# Mutating a minibinder against the ZliS lysozyme family protein

The target was the ZliS lysozyme family protein, possibly a single domain of it, and the binder was a helical miniprotein of 74 residues.

Target sequence: MNNFDTAFLHLIGVEGEYTSGIDGDSKNDPGGETKYGICKRAYPAEDIPHMTLDRAKMIYKRDYWDLVKGDSLPSPLDSLVFDCAVNQGVDTAIKLLQKTLSVAQDGIVGADTMRKASEAGKEVCALYLADRAMRYTGTRNFDKFGRGWMKRLFVLAMEI

Starting binder sequence: MDELRRALRRGDDGSFDDLFDVLDEAERRDPRLSRRKNRAFAALIEALQRMGDPRFDRWLNGPEGRRLLRFIRR

Folding the sequences together gives this model.
């Protein structure tokens, strides 16, 4: 089983079912139809209600996994960076990885980034999650919303 | 892990109660999971503490953080 298949299953699970966006999504940003975590606002040309899992998987590979060079990262770091890319953006996920690895934060997964990542162990994976948490502590509503963000990070830590 | 990810997707106010319930049940089924959970959670806490952010220190000393620390010491 290749690493993307594993990371995709960990990210999406078996419950990525259709929602209409009626259940309290904001009126402009997360609004609209969503299936498998793919929403109409981000993908206006997609037929969201009829999206297949195979189509969603292809989109996640094309637009997230391949852009972070997931095939060049060791497990479980590949899954952690992929999750960050989906939830916070590809450029953010790469620059956070580069920060954690102490290489230039240029947003380009090049030879220096891949070499340092190949040496990464469990401590680096924990530091990556900690660097993600530090982005949340800068928000003015951390006390109210930060618990959900921290909860996600501790769930992801179980993959280390 | 599917149950853990479903708890995250419910989008509640971030209470750890659902997470602890899922892990308690999983640990009853496989007691070896307790050691894995404790190591994983401790590693993340130590990494966050080394960063020295007072907001994390306040969170850890608050009600949710104290519950988490008791949970990993069981």
């Amino acid at each position: 089983m290749n690493n993307f298949d594993t990371a995709f299953l960990h990210l999406i699970g078996v419950e990525g079912e259709y929602t209409s966006g009626i259940d309290g999504d904001s009126k402009n940003d997360p609004g609209g139809e969503t299936k498998y975590g793919i929403c109409k606002r981000a993908y206006p040309a997609e037929d969201i209600p009829h999206m297949t899992l195979d189509r969603a998987k292809m989109i996640y590979k094309r637009d997230y996994w391949d852009l972070v060079k997931g095939d060049s990262l060791p497990s479980p770091l590949d899954s952690l960076v992929f999750d960050c890319a989906v939830n916070q953006g590809v450029d953010t996920a790469i620059k956070l990885l580069q920060k954690t690895l102490s290489v230039a934060q240029d947003g380009i997964v090049g030879a220096d980034t891949m070499r340092k990542a190949s040496e990464a162990g469990k401590e680096v994976c924990a530091l990556y999650l900690a660097d993600r948490a530090m982005r949340y502590t800068g928000t003015r509503n951390f006390d109210k919303f930060g618990r959900g963000w921290m909860k996600r990070l501790f769930v992801l830590a179980m993959e280390i | 892990m599917d149950e853990l990810r479903r708890a995250l997707r419910r989008g509640d106010d971030g209470s750890f109660d659902d997470l602890f319930d899922v892990l308690d049940e999983a640990e009853r089924r496989d007691p070896r999971l307790s050691r894995r959970k404790n190591r994983a959670f401790a590693a993340l806490i130590e990494a966050l503490q080394r960063m020295g952010d007072p907001r994390f220190d306040r969170w850890l000393n608050g009600p949710e953080g104290r519950r988490l620390l008791r949970f990993i010491r069981r």

The site was mostly helical, covering target residues from K122 to I160 and a short stretch around H10. Its nonpolar side chains included A130, M134, M150, F154, V155 and M158, with charged K122, R147, K151 and E159 nearby.

All structures and outcomes here came from computation, and no affinity was measured. Each variant was made from, and compared with, the parent sequence, meaning the best design up to that point.

## Helix 3 and its neighbors

The first variant carried F41I in binder helix 3, where the phenylalanine lay against target F154 and M158. Predicted binding was greatly reduced. The variant could not be placed reliably on the target, so its contacts were unknown. Isoleucine is also nonpolar, but it is smaller and branches next to the backbone, and it probably could not fill the ring's space.

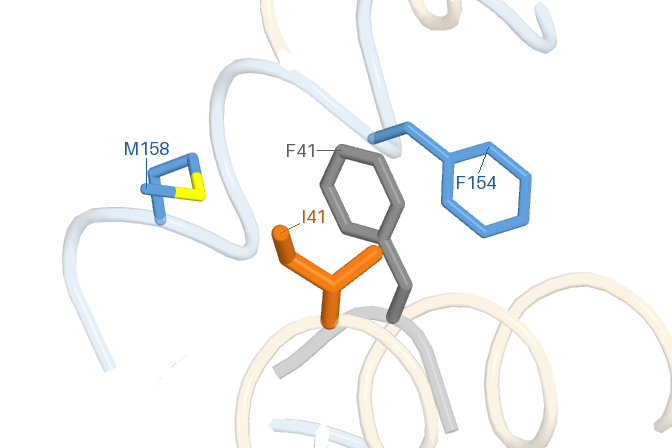
F41I laid onto the parent's pose near target F154 and M158, with the old side chain gray, the new one orange and target residues blue. Only one of the repeated predictions is pictured each time, with dashes for its possible hydrogen bonds; the discussion ignores those that don't recur across predictions.

The next variant paired A40N in helix 3 with E64D in helix 5. Binder A40 had touched target A157, and binder E64 had rested against target R147. Predicted binding improved, and both mutations entered the parent sequence. N40 hydrogen-bonded to the backbone of target A157 and touched I160, while D64 formed a salt bridge with target R147. Binder F41 also reached target A157. Either new polar interaction could have helped, but their effects were not separated.

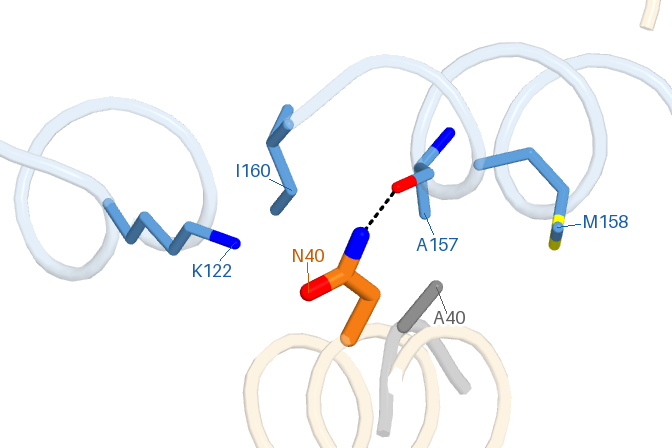
A40N beside target K122, A157, M158 and I160.

L44V and L48R were tried together in helix 3. Binder L44 sat among target L129, A130, L153 and F154, and binder L48 met target A130. The pair reduced predicted binding. V44 touched target A126, L129 and F154 but no longer A130 or L153, while R48 lay along target A130, A133 and M134. Looser packing or a charge on a nonpolar surface could each have been responsible.

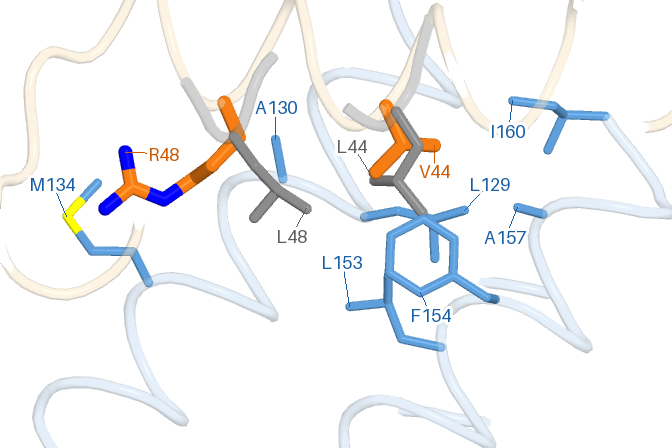
L44V and L48R with target residues including L129, A130, M134, L153 and F154.

Another variant combined F16M in helix 2 with N40A. Binder F16 had covered target M150, K151 and F154, and binder N40 had engaged the backbone of target A157 and touched I160. Predicted binding was reduced. M16 lost target F154, A40 only rested on target A157, and the backbone of binder S15 no longer hydrogen-bonded to target K151. With contacts lost at both positions, neither mutation could be singled out.

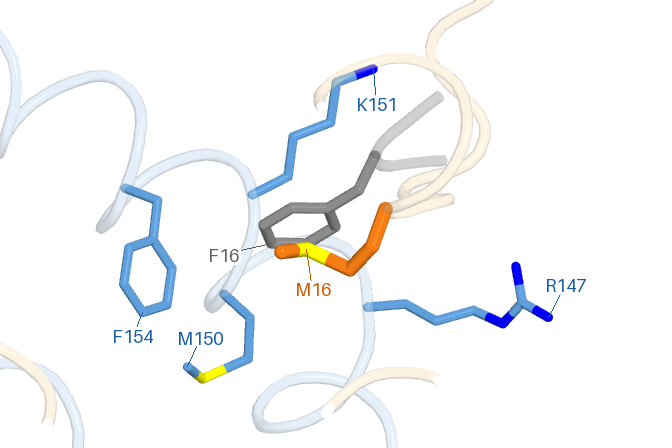
F16M near target R147, M150, K151 and F154.

A43M lengthened a helix 3 residue that only grazed target A126. This left predicted binding essentially unchanged, and the parent kept alanine. M43 extended across target K122, E123 and A126, but contact with this partly charged edge apparently offered little.

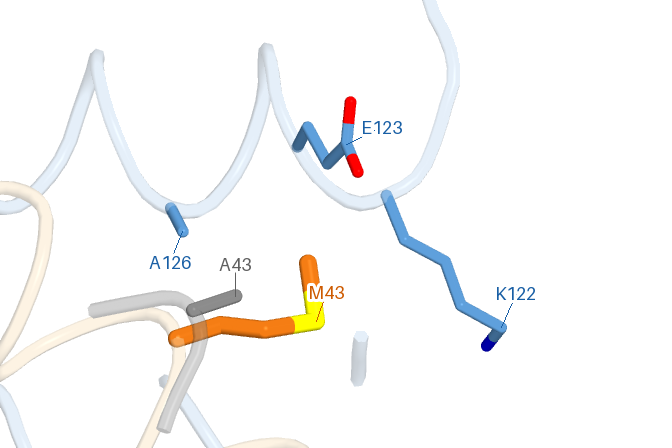
A43M alongside target K122, E123 and A126.

## The binder's N-terminus

R5F replaced an arginine in helix 1 that leaned on target H10 and formed a salt bridge with E159. Predicted binding improved, and F5 was carried forward. The ring touched target H10, V155 and E159, although binder L8 lost contact with target K151. Covering nonpolar V155 may have been worth more than the salt bridge, since ion pairs near solvent often contribute little.

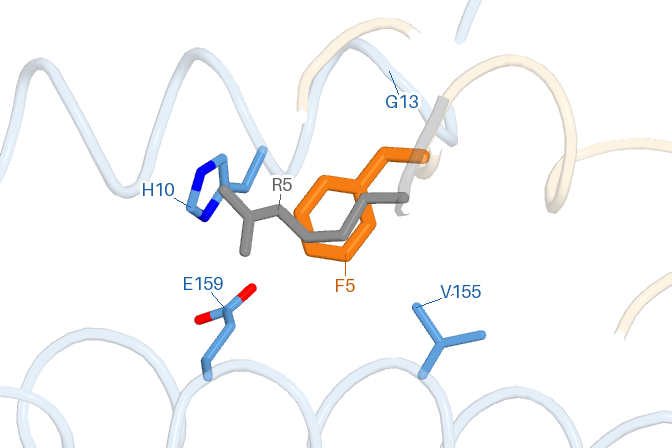
R5F near target H10, G13, V155 and E159.

M1L changed the binder's first residue, which had no consistent target contact in this parent. The result was reduced predicted binding. L1 and binder L4 now both touched target M158, and binder L8 regained target K151. These added contacts did not explain the decline.

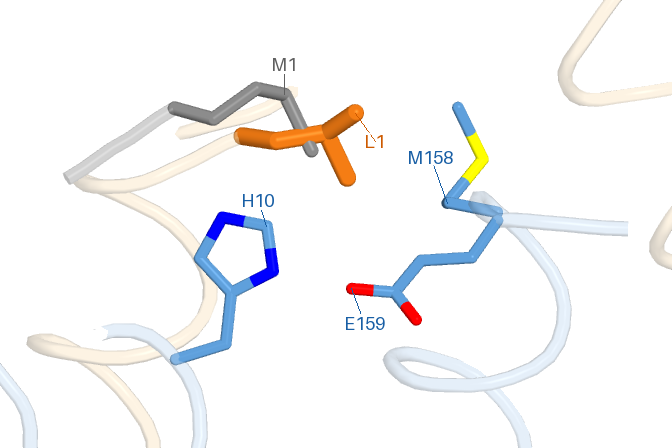
M1L near target H10, M158 and E159.

## Helix 3 at the target's C-terminus

In the current parent, binder N40 hydrogen-bonded to target K122 and the A157 backbone, and touched I160. With N40D, predicted binding was sharply reduced. D40 only brushed target A157 and M158, and binder F41 lost target A157. Aspartate is shaped like asparagine but lacks the amide that can donate a hydrogen bond to a backbone carbonyl. That loss, and a negative charge near the carbonyls, probably accounted for the result.

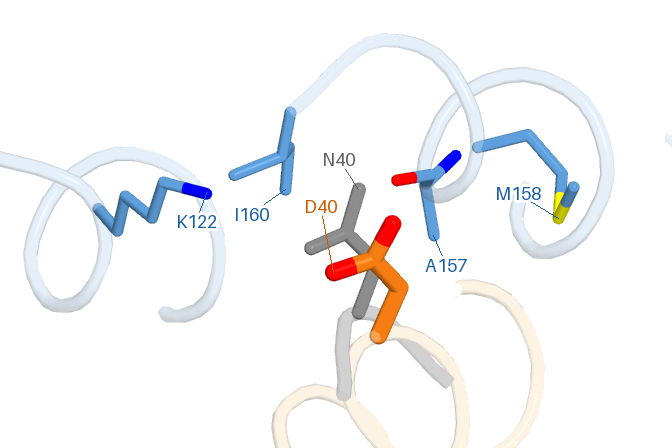
N40D among target K122, A157, M158 and I160.

K37L replaced a binder lysine that lay against target M158. It improved predicted binding and joined the parent sequence. L37 kept the same partner, plausibly suiting the methionine better without a charge. The surroundings shifted too. Binder M1 touched target M158, binder N40 hydrogen-bonded to that residue's backbone, and the backbone of binder G14 bonded to target R147. Meanwhile, binder L33 and R36 lost target M158, and binder F16 lost target F154.

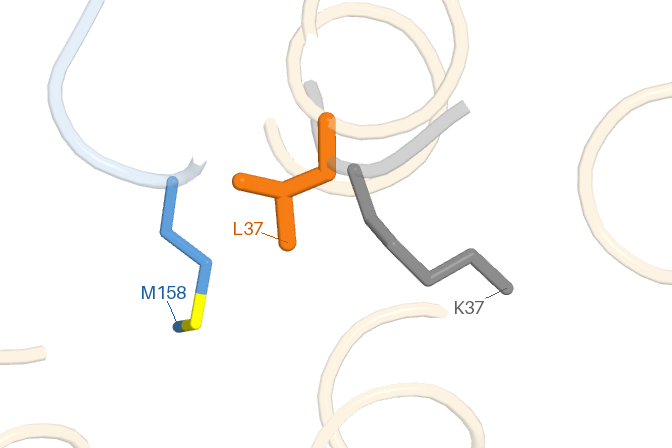
K37L next to target M158.

F41T put a small polar residue where the binder's ring contacted target F154, A157 and M158. Predicted binding was reduced. T41 retained target F154 and M158 but not A157, and binder L19 and L23 came into contact with M158. Like isoleucine, threonine is branched and smaller than phenylalanine, which again suggested a need for the ring's bulk and shape. The contacts did not explain why its penalty was milder.

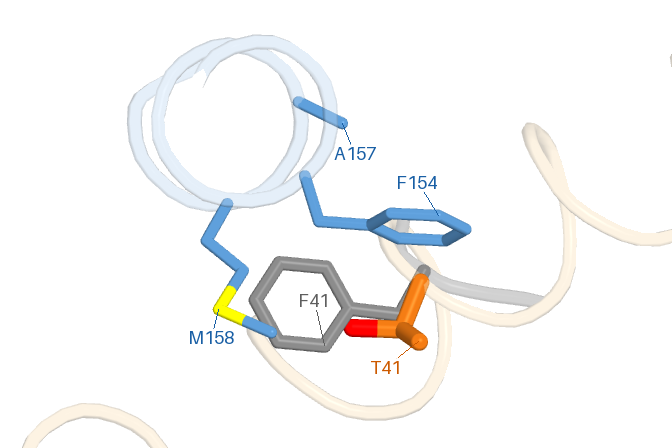
F41T facing target F154, A157 and M158.

## Around target V155 and M158

F5M exchanged the binder ring lying on target H10, V155 and E159 for a flexible side chain. No appreciable change in predicted binding followed, and F5 stayed. M5 touched target H10, V155 and M158. Both residues covered V155, suggesting that this position benefited from nonpolar bulk without requiring an aromatic ring.

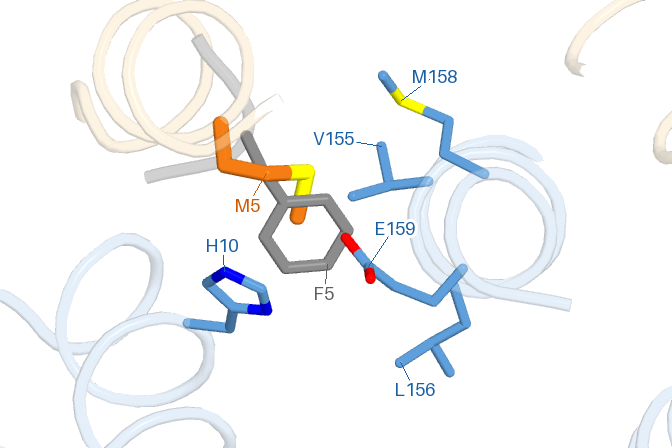
F5M with target H10, V155, L156, M158 and E159.

L37V shortened the binder leucine resting on target M158. Predicted binding was about the same, so the parent retained L37. Valine still reached the methionine, and binder F16 traded target R147 for F154. Either aliphatic side chain seemed adequate here.

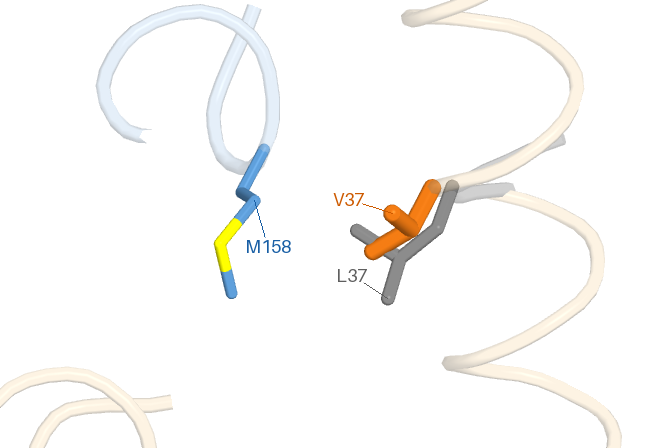
L37V next to target M158.

## The binder's helical bundle and the central patch

I72V trimmed a helix 5 residue that had no lasting contact with the target. Predicted binding improved, and the mutation was kept. V72 made no steady contact either, but binder L48 gained target F154, binder D53 settled against target T137, and binder F56 reached target M134. The effect was presumably indirect, perhaps a small adjustment in how the binder's helices sat together.

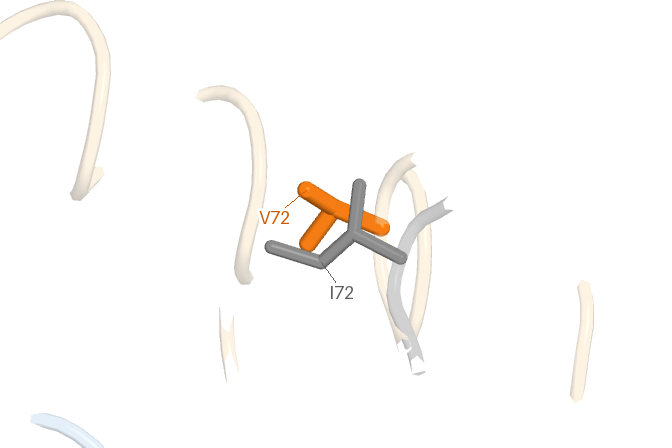
I72V, with no target residue close enough to be drawn.

L44R introduced a charge where the binder leucine nestled among target L129, A130, L153 and F154. Predicted binding was greatly reduced. No dependable bound arrangement emerged. Burying a long, charged side chain in this nonpolar pocket was probably costly. Together with the variant containing V44, this suggested that the pocket preferred leucine's size as well as its nonpolar character.

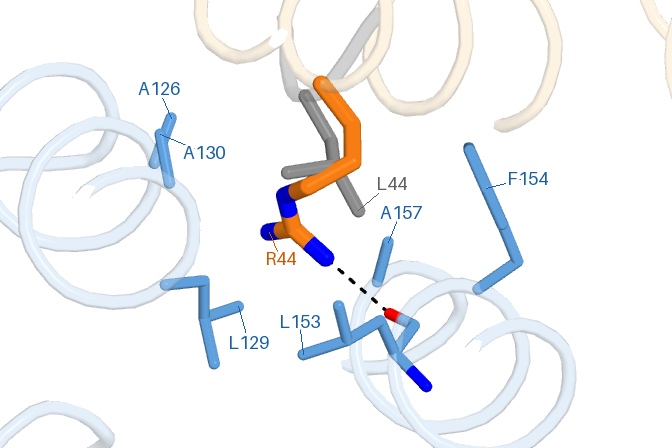
L44R with target A126, L129, A130, L153, F154 and A157.

L19Y enlarged a helix 2 residue that, in this parent, only skimmed target F154 and M158. A large reduction in predicted binding followed. Y19 hydrogen-bonded to the backbone of target F154 and pressed against F154, V155 and M158. However, binder M1 lost target M158, binder L48 lost target F154, and binder D53 no longer rested on target T137. The larger ring may have made its own contacts by displacing others.

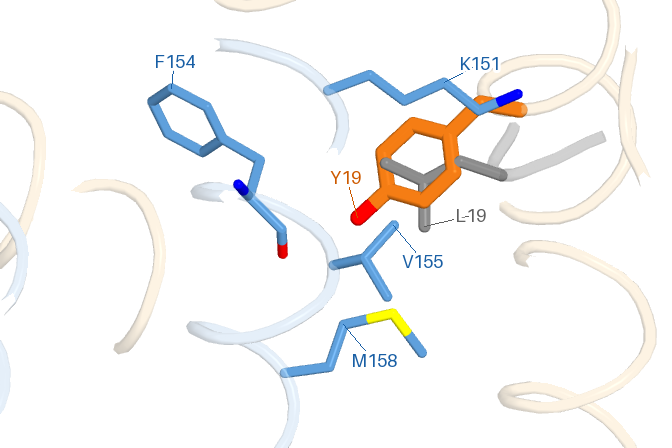
L19Y near target K151, F154, V155 and M158.

L48F placed a ring where the binder leucine now touched target A130, M150 and F154. This reduced predicted binding. F48 contacted target A130, A133, M134 and M150 but not F154, and binder D53 and F56 lost their packing against target T137 and M134, respectively. Like arginine earlier, phenylalanine extended toward target A133 and M134, where a larger side chain may have crowded neighboring binder residues.

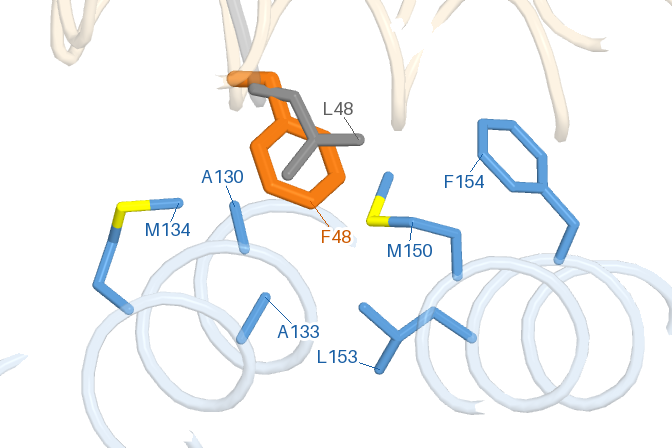
L48F among target A130, A133, M134, M150, L153 and F154.

## The flanks of the central patch

N40H replaced the binder asparagine that hydrogen-bonded to target K122 and the backbones of A157 and M158, and touched I160. Predicted binding was reduced by a wide margin. H40 still bonded to target K122 and A157, but exchanged the M158 backbone bond for one to I160. Binder M1 and L4 lost target M158, and binder D2 lost its hydrogen bond to target H10. The local contacts alone did not explain so large a decline, though the bulkier ring may have shifted the binder.

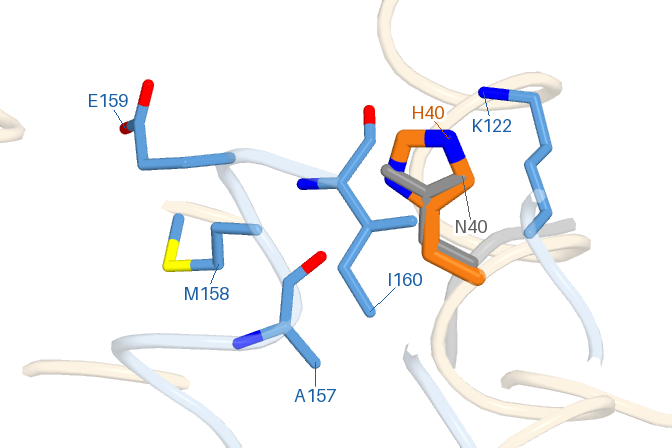
N40H beside target K122, A157, M158, E159 and I160.

F16Q substituted an amide for the binder ring, which now lay along target R147 and K151. Predicted binding was strongly reduced. Q16 touched only target K151. The same N-terminal contacts disappeared as with N40H, although binder R9 gained target H10 and a salt bridge with E159. An aromatic face can pack against long basic side chains and attract their charges, an ability that both glutamine and the earlier methionine lacked.

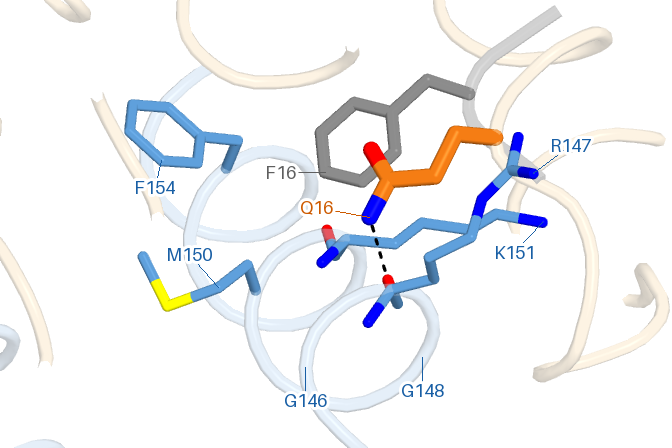
F16Q near target R147, G148, M150, K151 and F154.

W59F put a smaller ring in helix 4, where the tryptophan contacted target M150 and F154. Predicted binding remained effectively unchanged, and W59 was retained. F59 kept both partners, though binder D2 lost its hydrogen bond to target H10. A single aromatic ring appeared sufficient for this patch.

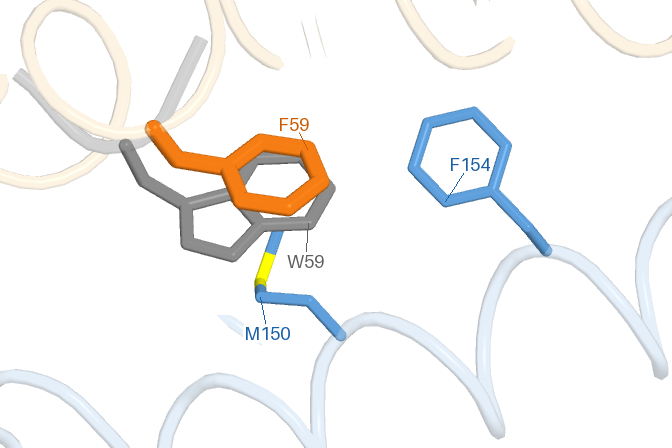
W59F against target M150 and F154.

## The resulting complex

The best design carried R5F, K37L, A40N, E64D and I72V. Its predicted binding was greatly improved over the starting sequence, and its interface was modelled with confidence.

Final binder sequence: MDELFRALRRGDDGSFDDLFDVLDEAERRDPRLSRRLNRNFAALIEALQRMGDPRFDRWLNGPDGRRLLRFVRR

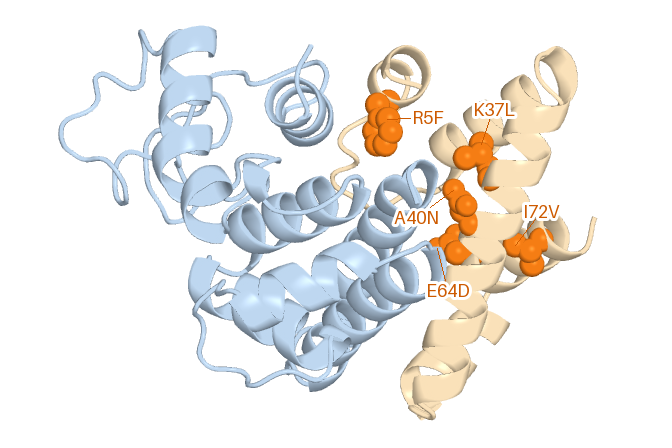
The whole final complex, with the target pale blue, the binder pale orange and side chains that differ from the start as orange spheres.

## What the predictions favored

The predictions favored a closely fitted nonpolar core from binder helix 3: phenylalanine at 41 against target F154, A157 and M158, leucine at 44 in the pocket by target L129 and L153, and leucine at 48 over target A130, M150 and F154. Binder position 16 was best served by its aromatic ring beside target R147 and K151.

Other binder positions were more forgiving. Phenylalanine or methionine at 5 covered target V155, leucine or valine at 37 suited target M158, and tryptophan or phenylalanine at 59 served target M150 and F154. Away from the contact surface, valine was preferred to isoleucine at 72.

Among the polar contacts, binder position 40 favored asparagine, a compact, neutral hydrogen-bond donor for the target backbone at A157 and M158. Binder D64 paired with target R147, although its own contribution was never isolated.

The predictions argued against charge in the nonpolar core, small branched residues at binder position 41, aspartate or histidine at 40, and added bulk at 19 or 48. Extra contacts were a poor guide on their own, especially when they came at the expense of packing elsewhere.